# Variants of a minibinder against a Streptomyces GAF domain-containing protein

The starting design was a 69-residue minibinder that laid two helices and their connecting loop against a GAF domain-containing protein from Streptomyces. All structures and binding effects described here were predicted by computation, and none was measured.

Target sequence: MHDVMAARHRAVLERLEAELSGGRALQGIPAVKEALAEGRVETLLLAADRSGDPVLFASRRDPRALGTEPAALGGDTAAFSAPAAPLLLRSAVLGGASFTEILPPMRCTDGVAALLRY

Starting design: MSPSEKEKAKQAKIKELEDNIEKVQQTIEDFENIRDDGGLSEGTANDVIEKFKQWKEEVEKLLEEAKAL

The two are predicted to dock like this:
């Protein structure tokens, strides 16, 4: 069981490195947030090794709506806030993306990355 | 690397893995809080939480391996 999962994680990270070079992957909260809003994310990747998890704002009504402040949601009274990683994960799941983890010592910018559909 | 430096490196790795486990657990708890506010169905939320628990178990296995070095 654990050997299969380790091989799977290694394959995902090798794909991530290749796709970052080819422009079909992103890393970092700003880029991943925008790709989620555009519905472009195939797979969200999260790392346990995150230096911080800044607060983002989301809308109960629009799973694509994420912002760094409430004003980014256009005054949506259904807005709420939470740490970035779980909000990005929520948006990915609601948008039909899959997700996976990045295990130590593997890292990415802000602890988040995305493999893109296009 | 001297024996003292090797032991310090081992303890640093253990600390790093313990910190990672705590961060995964915090993400589970934060996602549970979002479940009620975020418009997720119970089934969808539970599937995600279960995958994060499996991820936590994988890091716990890495921790036990580090302790055994």
């Amino acid at each position: 069981m654990h050997d299969v999962m380790a091989a799977r994680h290694r394959a995902v990270l090798e794909r991530l490195e290749a796709e970052l070079s080819g422009g079909r992957a992103l890393q970092g909260i700003p880029a991943v947030k925008e790709a989620l809003a555009e519905g472009r994310v195939e797979t969200l990747l999260l790392a346990a090794d995150r230096s911080g998890d800044p607060v983002l704002f989301a809308s109960r009504r629009d799973p694509r709506a994420l912002g760094t402040e409430p004003a980014a949601l256009g005054g949506d009274t259904a807005a709420f806030s939470a740490p970035a990683a779980p909000l990005l994960l929520r948006s990915a799941v609601l948008g039909g993306a899959s997700f996976t983890e990045i295990l130590p010592p593997m890292r990415c910018t802000d602890g988040v990355a995305a493999l893109l559909r296009y | 690397m001297s024996p003292s430096e090797k032991e310090k490196a081992k303890q640093a790795k253990i600390k790093e893995l313990e910190d990672n486990i705590e961060k995964v657990q915090q993400t589970i708890e934060d996602f549970e809080n979002i479940r009620d506010d975020g418009g997720l169905s119970e089934g969808t939320a539970n599937d995600v939480i279960e995958k994060f628990k499996q991820w936590k178990e994988e890091v716990e296995k890495l921790l036990e391996e580090a302790k055994a070095l």

On binder helix 1, F31 and I34 covered a largely nonpolar patch around the target's P86. The binder's N20 rested on the target's A48 and P104, while K23 and T27 hydrogen-bonded to the target's R50. From the binder's loop, L40 reached the target's R90 and L94. Helix 2 gathered V48, K51 and F52 around the target's F99 and set W55 against the target's E101 and L103.

Each variant was built from the best design so far, called the working design, and compared with it. All edits were in the binder.

## G38S

G38S appeared highly beneficial to predicted binding. At the end of helix 1, glycine had made no steady contact, whereas serine lay against the target's R90 and formed a backbone hydrogen bond to it. The binder's D37 also gained contact with the target's F80. Serine is less flexible than glycine and may have steadied the helix end beside the target. The edit was carried forward.

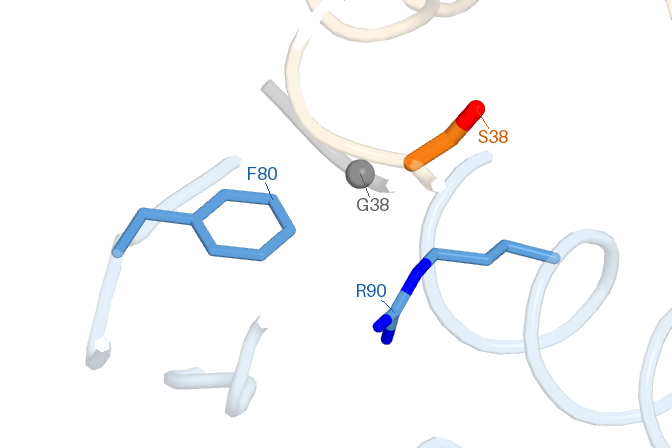
G38S, with the old residue in gray, the new one in orange and the target's F80 and R90 in blue. These views use one predicted model apiece and draw its polar contacts as dashes; the discussion ignores those that don't recur across predictions.

## K13E+V24L+F31A+L62E

In the K13E+V24L+F31A+L62E variant, the modelled interaction with the target was greatly weakened. The pose shifted. Binder L24 settled against the target's A48, but A31 only grazed the target's P86, E62 lost leucine's contact with the target's P104, and E13 had no steady partner. Lost nonpolar packing was a plausible cause, though no single edit could be blamed. None was kept.

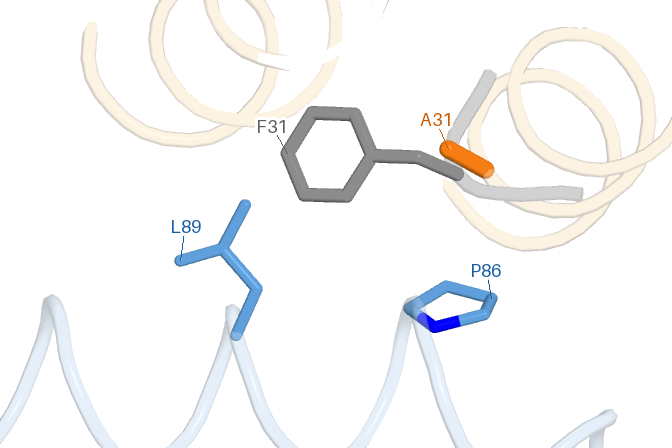
F31A beside the target's P86 and L89.

## N20S

Placed in the working design, N20S seemed unfavorable to predicted binding. On helix 1, asparagine had touched A48 and D49 in a target loop, and serine reached only A48. The shorter side chain may have fitted that loop less well in this background. Asparagine stayed.

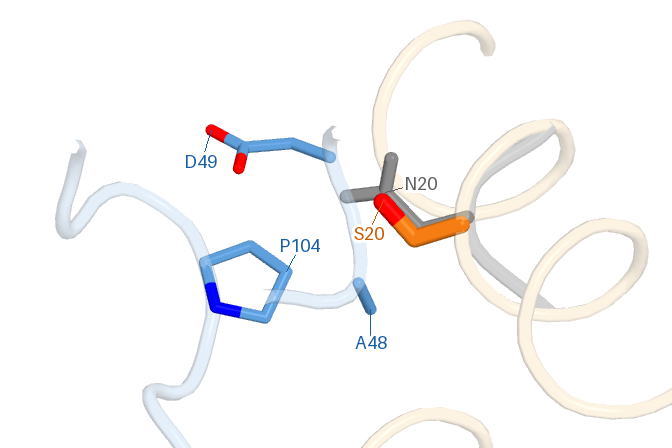
N20S with the target's A48, D49 and P104.

## K51Y

K51Y appeared strongly detrimental to computed binding. On helix 2, lysine had lain against the target's F99 and hydrogen-bonded to its backbone. Tyrosine kept the packing and traded that bond for others to the target's T100 and E101, while binder W55 lost contact with the target's F99. These exchanges did not readily explain so large a drop. The edit was discarded.

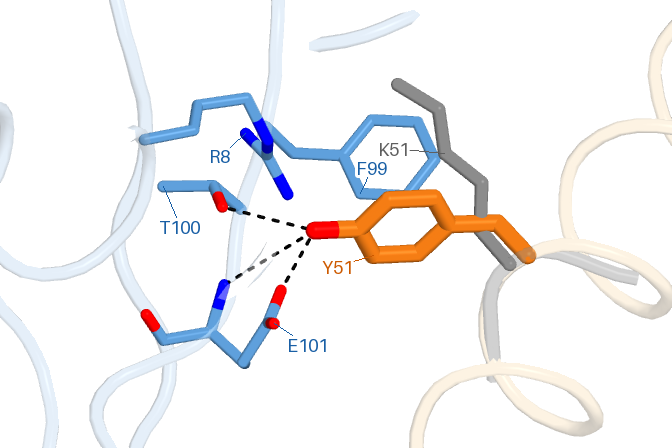
K51Y among the target's R8, F99, T100 and E101.

## I34D

In the I34D variant, the predicted interaction was severely weakened. From helix 1, isoleucine had nestled among the target's F80, P86 and R90. The variant could not be placed reliably, so its contacts were unknown. Burying a charge against an aromatic ring and a proline was probably too costly, even with an arginine nearby. Isoleucine was retained.

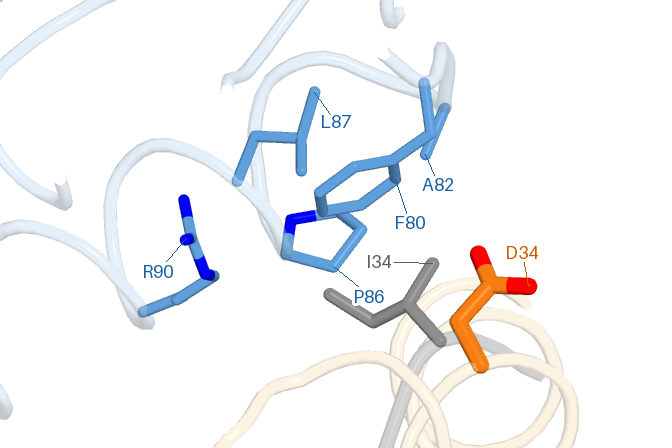
I34D, with the variant laid onto the earlier design's pose, near the target's F80, P86 and R90.

## F31T

F31T seemed unfavorable to modelled binding. The phenylalanine on helix 1 had covered the target's P86 and L89, whereas threonine only brushed P86. Alanine had lost the same packing in the earlier combination, suggesting that a large nonpolar side chain was needed to reach this target helix. The working design was unchanged.

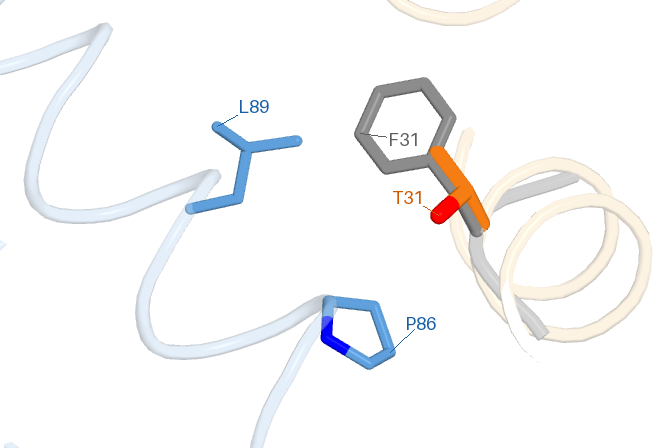
F31T facing the target's P86 and L89.

## N20Y

N20Y appeared detrimental to predicted binding. Tyrosine kept asparagine's contacts with the target's A48 and D49, extended to its L103 and P104, and hydrogen-bonded to the backbone of its I102. Meanwhile, binder L17 came away from the target's P104. The ring may have crowded its neighbor, but the richer contacts gave no clear reason for the decline. The edit was dropped.

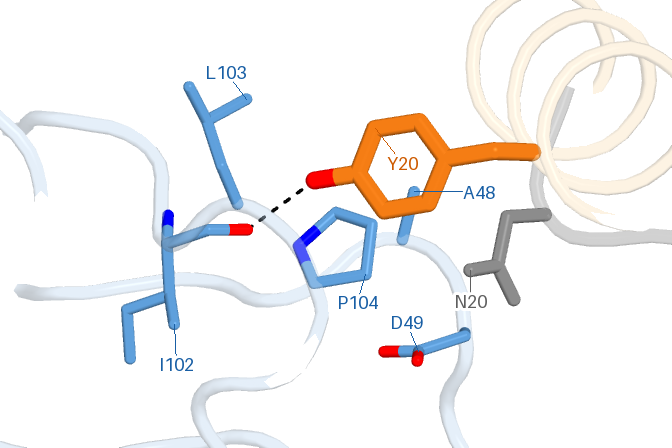
N20Y with the target's A48, D49, I102, L103 and P104.

## E58F

In the E58F variant, the computed interaction was essentially preserved. On helix 2, glutamate had touched the target's M5 and hydrogen-bonded to its H9, but sat close to the like charge of its E101. Phenylalanine lay against the target's M5 and A6 instead. Relief from repulsion may have been offset by the lost hydrogen bond. The edit was not adopted.

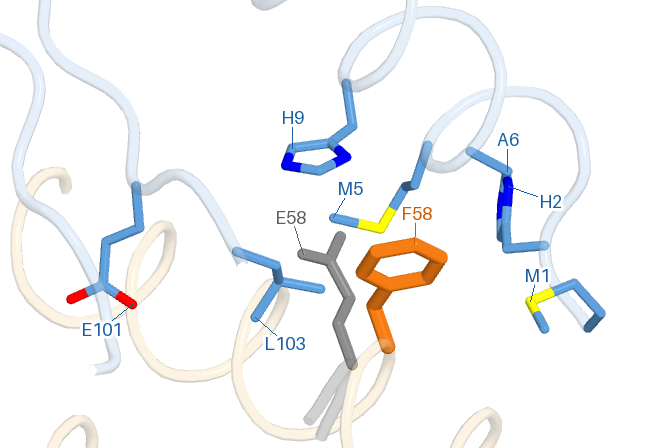
E58F near the target's M5, A6, H9 and E101.

## L62V

In the working design, L62V seemed unfavorable to predicted binding. Leucine, late in helix 2, had reached the target's P104, while valine made no lasting contact. Valine was probably too short to span the gap, and it is also less suited to a helix. Leucine stayed.

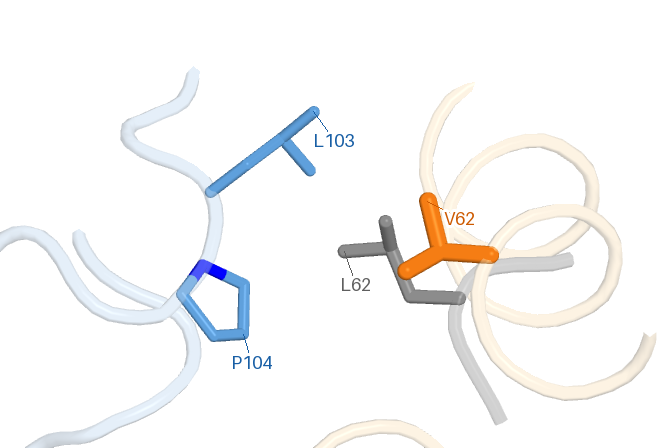
L62V beside the target's L103 and P104.

## L17F+N20L+D30E+F52I

L17F+N20L+D30E+F52I appeared detrimental to modelled binding. On helix 1, F17 lost leucine's contact with the target's P104, which binder L20 now touched, and E30 remained near the like charge of the target's D53. On helix 2, I52 only skimmed the target's L89 and F99, where phenylalanine had packed. Looser packing may have contributed, but the effects could not be separated. The set was discarded.

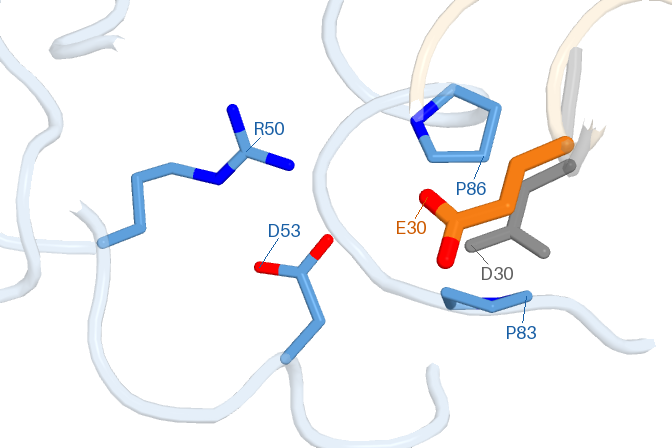
D30E with the target's R50, D53, P83 and P86.

## E58Q

With E58Q, the predicted interaction stayed about the same. Glutamine replaced the repulsion from the target's E101 with a hydrogen bond and touched its L103, but gave up its M5 and H9. As with phenylalanine, removing the negative charge was apparently not enough for a net gain. The edit was not kept.

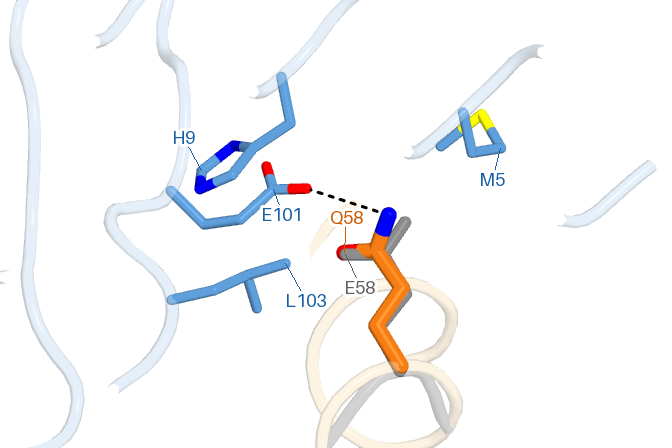
E58Q among the target's M5, H9, E101 and L103.

## E58K

Placed in the working design, E58K seemed favorable to computed binding. Lysine left the target's M5 and H9, formed a salt bridge with its E101 and lay against its L103. Since neither uncharged replacement had helped, turning repulsion into charge attraction was the likely source of the gain. Binder K51 lost its hydrogen bond to the target's F99 backbone, which suggested that this bond was dispensable. E58K joined G38S in the working design.

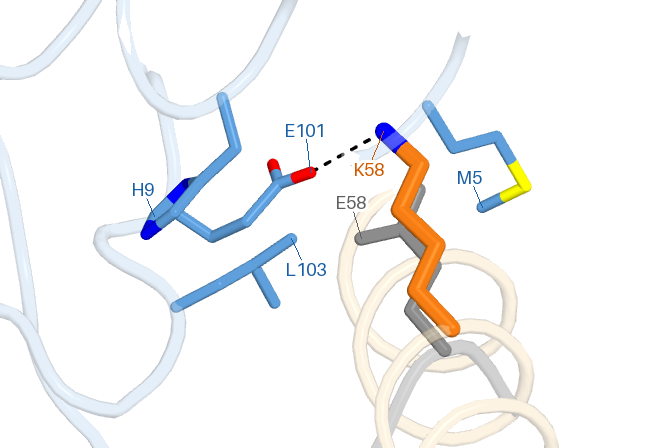
E58K among the target's M5, H9, E101 and L103.

## K13R

K13R appeared inconsequential for predicted binding. Lysine, early in helix 1, had no steady partner, and arginine only grazed the target's P104 and P105. Elsewhere, binder K23 gained a salt bridge with the target's D49, while binder L62 lost the target's P104, changes that may have balanced. The working design kept lysine.

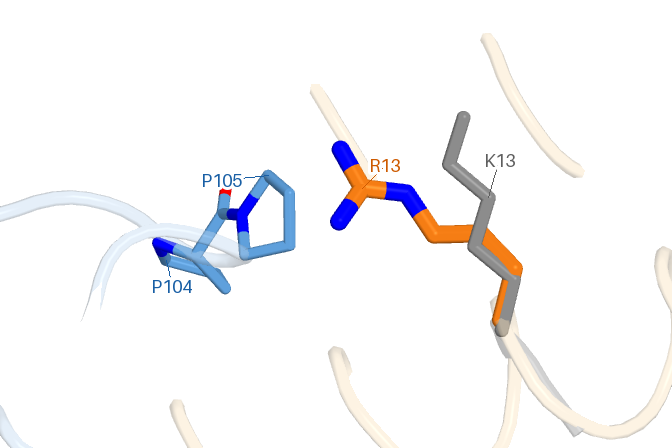
K13R near the target's P104 and P105.

## F52L

In the F52L variant, the modelled interaction was preserved. Leucine packed against the target's L89 and F99, as phenylalanine had, so an aromatic ring seemed unnecessary here. Isoleucine had scarcely reached those residues, hinting that shape mattered, although it had come with other edits. The working design was left as it was.

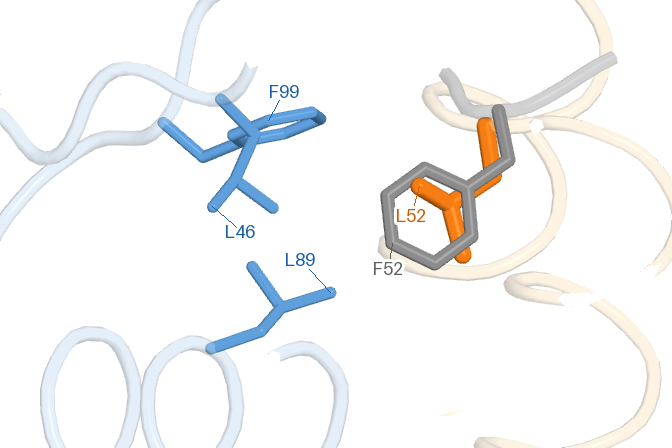
F52L with the target's L46, L89 and F99.

## D37K

D37K seemed highly unfavorable to predicted binding. Near the end of helix 1, aspartate had formed a salt bridge with the target's R60 and touched its F80. No dependable pose emerged with lysine. The charge reversal presumably replaced attraction to that arginine with repulsion. Aspartate was retained.

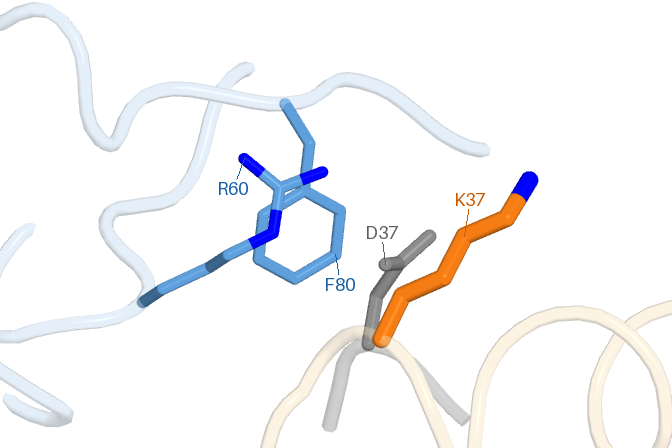
D37K, with the variant laid onto the earlier design's pose, beside the target's R60 and F80.

## K13R+N20S+T27L+F52L

K13R+N20S+T27L+F52L appeared beneficial to computed binding. In the middle of helix 1, L27 exchanged threonine's hydrogen bond to the target's R50 for packing against its A85 and P86. Binder R13 hydrogen-bonded to the backbone of the target's P104, S20 only brushed the target's A48 and P104, and L52 kept hold of the target's L89 and F99. Binder K23 also gained a salt bridge with the target's D49.

Singly, K13R and F52L had been neutral, and N20S had been unfavorable in an earlier background. T27L was therefore a plausible contributor, extending the nonpolar face formed by binder F31 and I34. It was never tried alone, however, and the edits may have depended on one another. All four were carried forward.

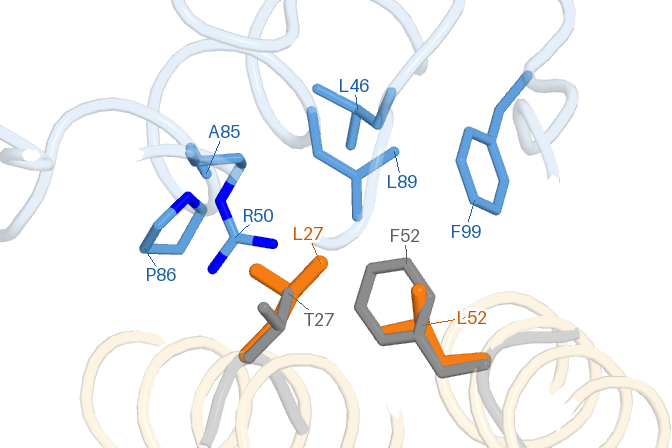
T27L and F52L with the target's R50, A85, P86, L89 and F99.

## S38Q

In the S38Q variant, the predicted interaction was weakened. Glutamine kept both the packing and the backbone hydrogen bond that serine had made with the target's R90, so the contacts did not explain the result. Serine stayed.

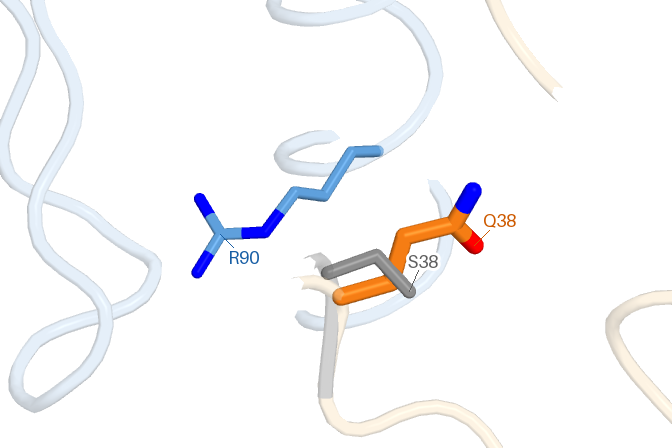
S38Q beside the target's R90.

## D30P

In the working design, D30P seemed unfavorable to modelled binding. Aspartate had rested on the target's P83 and P86 despite the nearby negative charge of its D53. Proline removed that repulsion but hardly reached the target's P86, and binder L27 lost the target's A85. Lacking a backbone amide hydrogen, proline may have distorted helix 1. The edit was dropped.

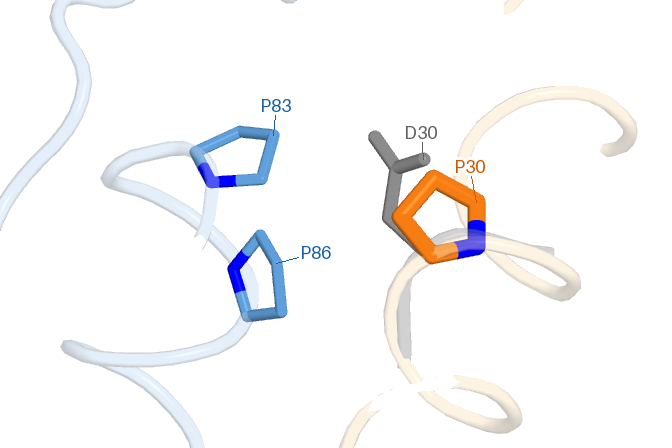
D30P facing the target's P83 and P86.

## I34E

I34E appeared strongly detrimental to predicted binding. Glutamate held none of isoleucine's contacts with the target's F80, P86 and R90, and the neighboring binder residues D30 and D37 also lost packing. Together with I34D, this suggested that the site needed nonpolar bulk and rejected an acidic side chain of either length. Isoleucine was retained.

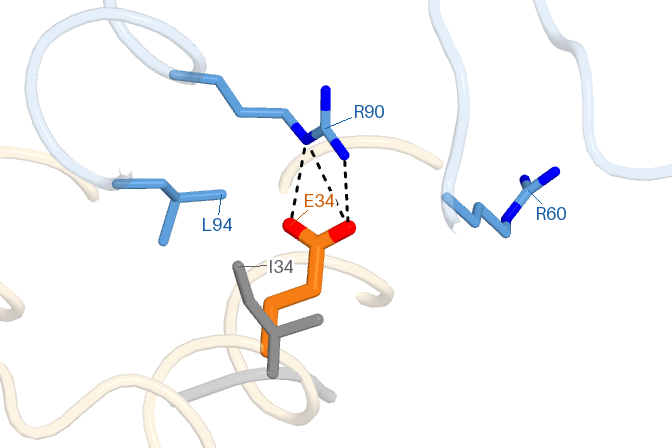
I34E, with the old binder laid onto the new pose, near the target's R60, R90 and L94.

## The resulting design

The best design overall carried K13R+N20S+T27L+G38S+F52L+E58K. It was predicted to bind far better than the starting design, and its interface was modelled with confidence.

Final sequence: MSPSEKEKAKQARIKELEDSIEKVQQLIEDFENIRDDSGLSEGTANDVIEKLKQWKEKVEKLLEEAKAL

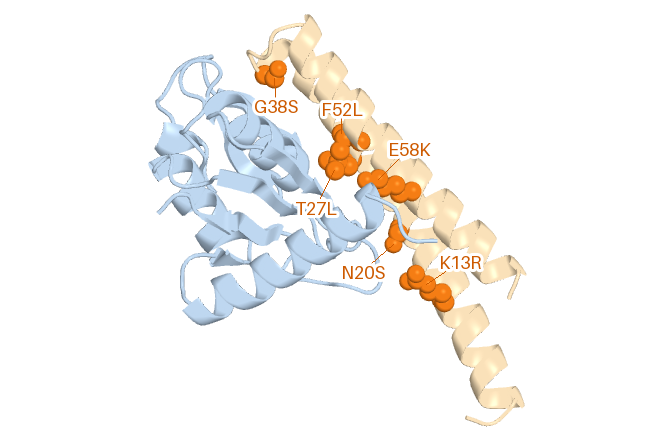
The whole final complex, with the target in pale blue, the binder in pale orange and the side chains that differ from the start as orange spheres.

## What this target wants from a binder

The predictions favored a nonpolar face on binder helix 1 over the target's F80, A85, P86 and L89. Binder I34 and the large ring of F31 had the clearest support, while L27 was supported only in combination. On helix 2, either leucine or phenylalanine at position 52 suited the target's L89 and F99, and leucine was preferred to valine at 62. Binder L40, V48 and W55 added packing but were never varied.

Around this core, the predictions favored complementary charges: an acid at binder position 37 for the target's R60, and a base at 58 for the target's E101. At binder position 38, beside the target's R90, serine was preferred to both glycine and glutamine.

The computed results argued against acids at binder position 34, small side chains at 31, lysine at 37 and proline at 30. They also disfavored tyrosine at 20 or 51, where additional contacts came with weaker predicted binding.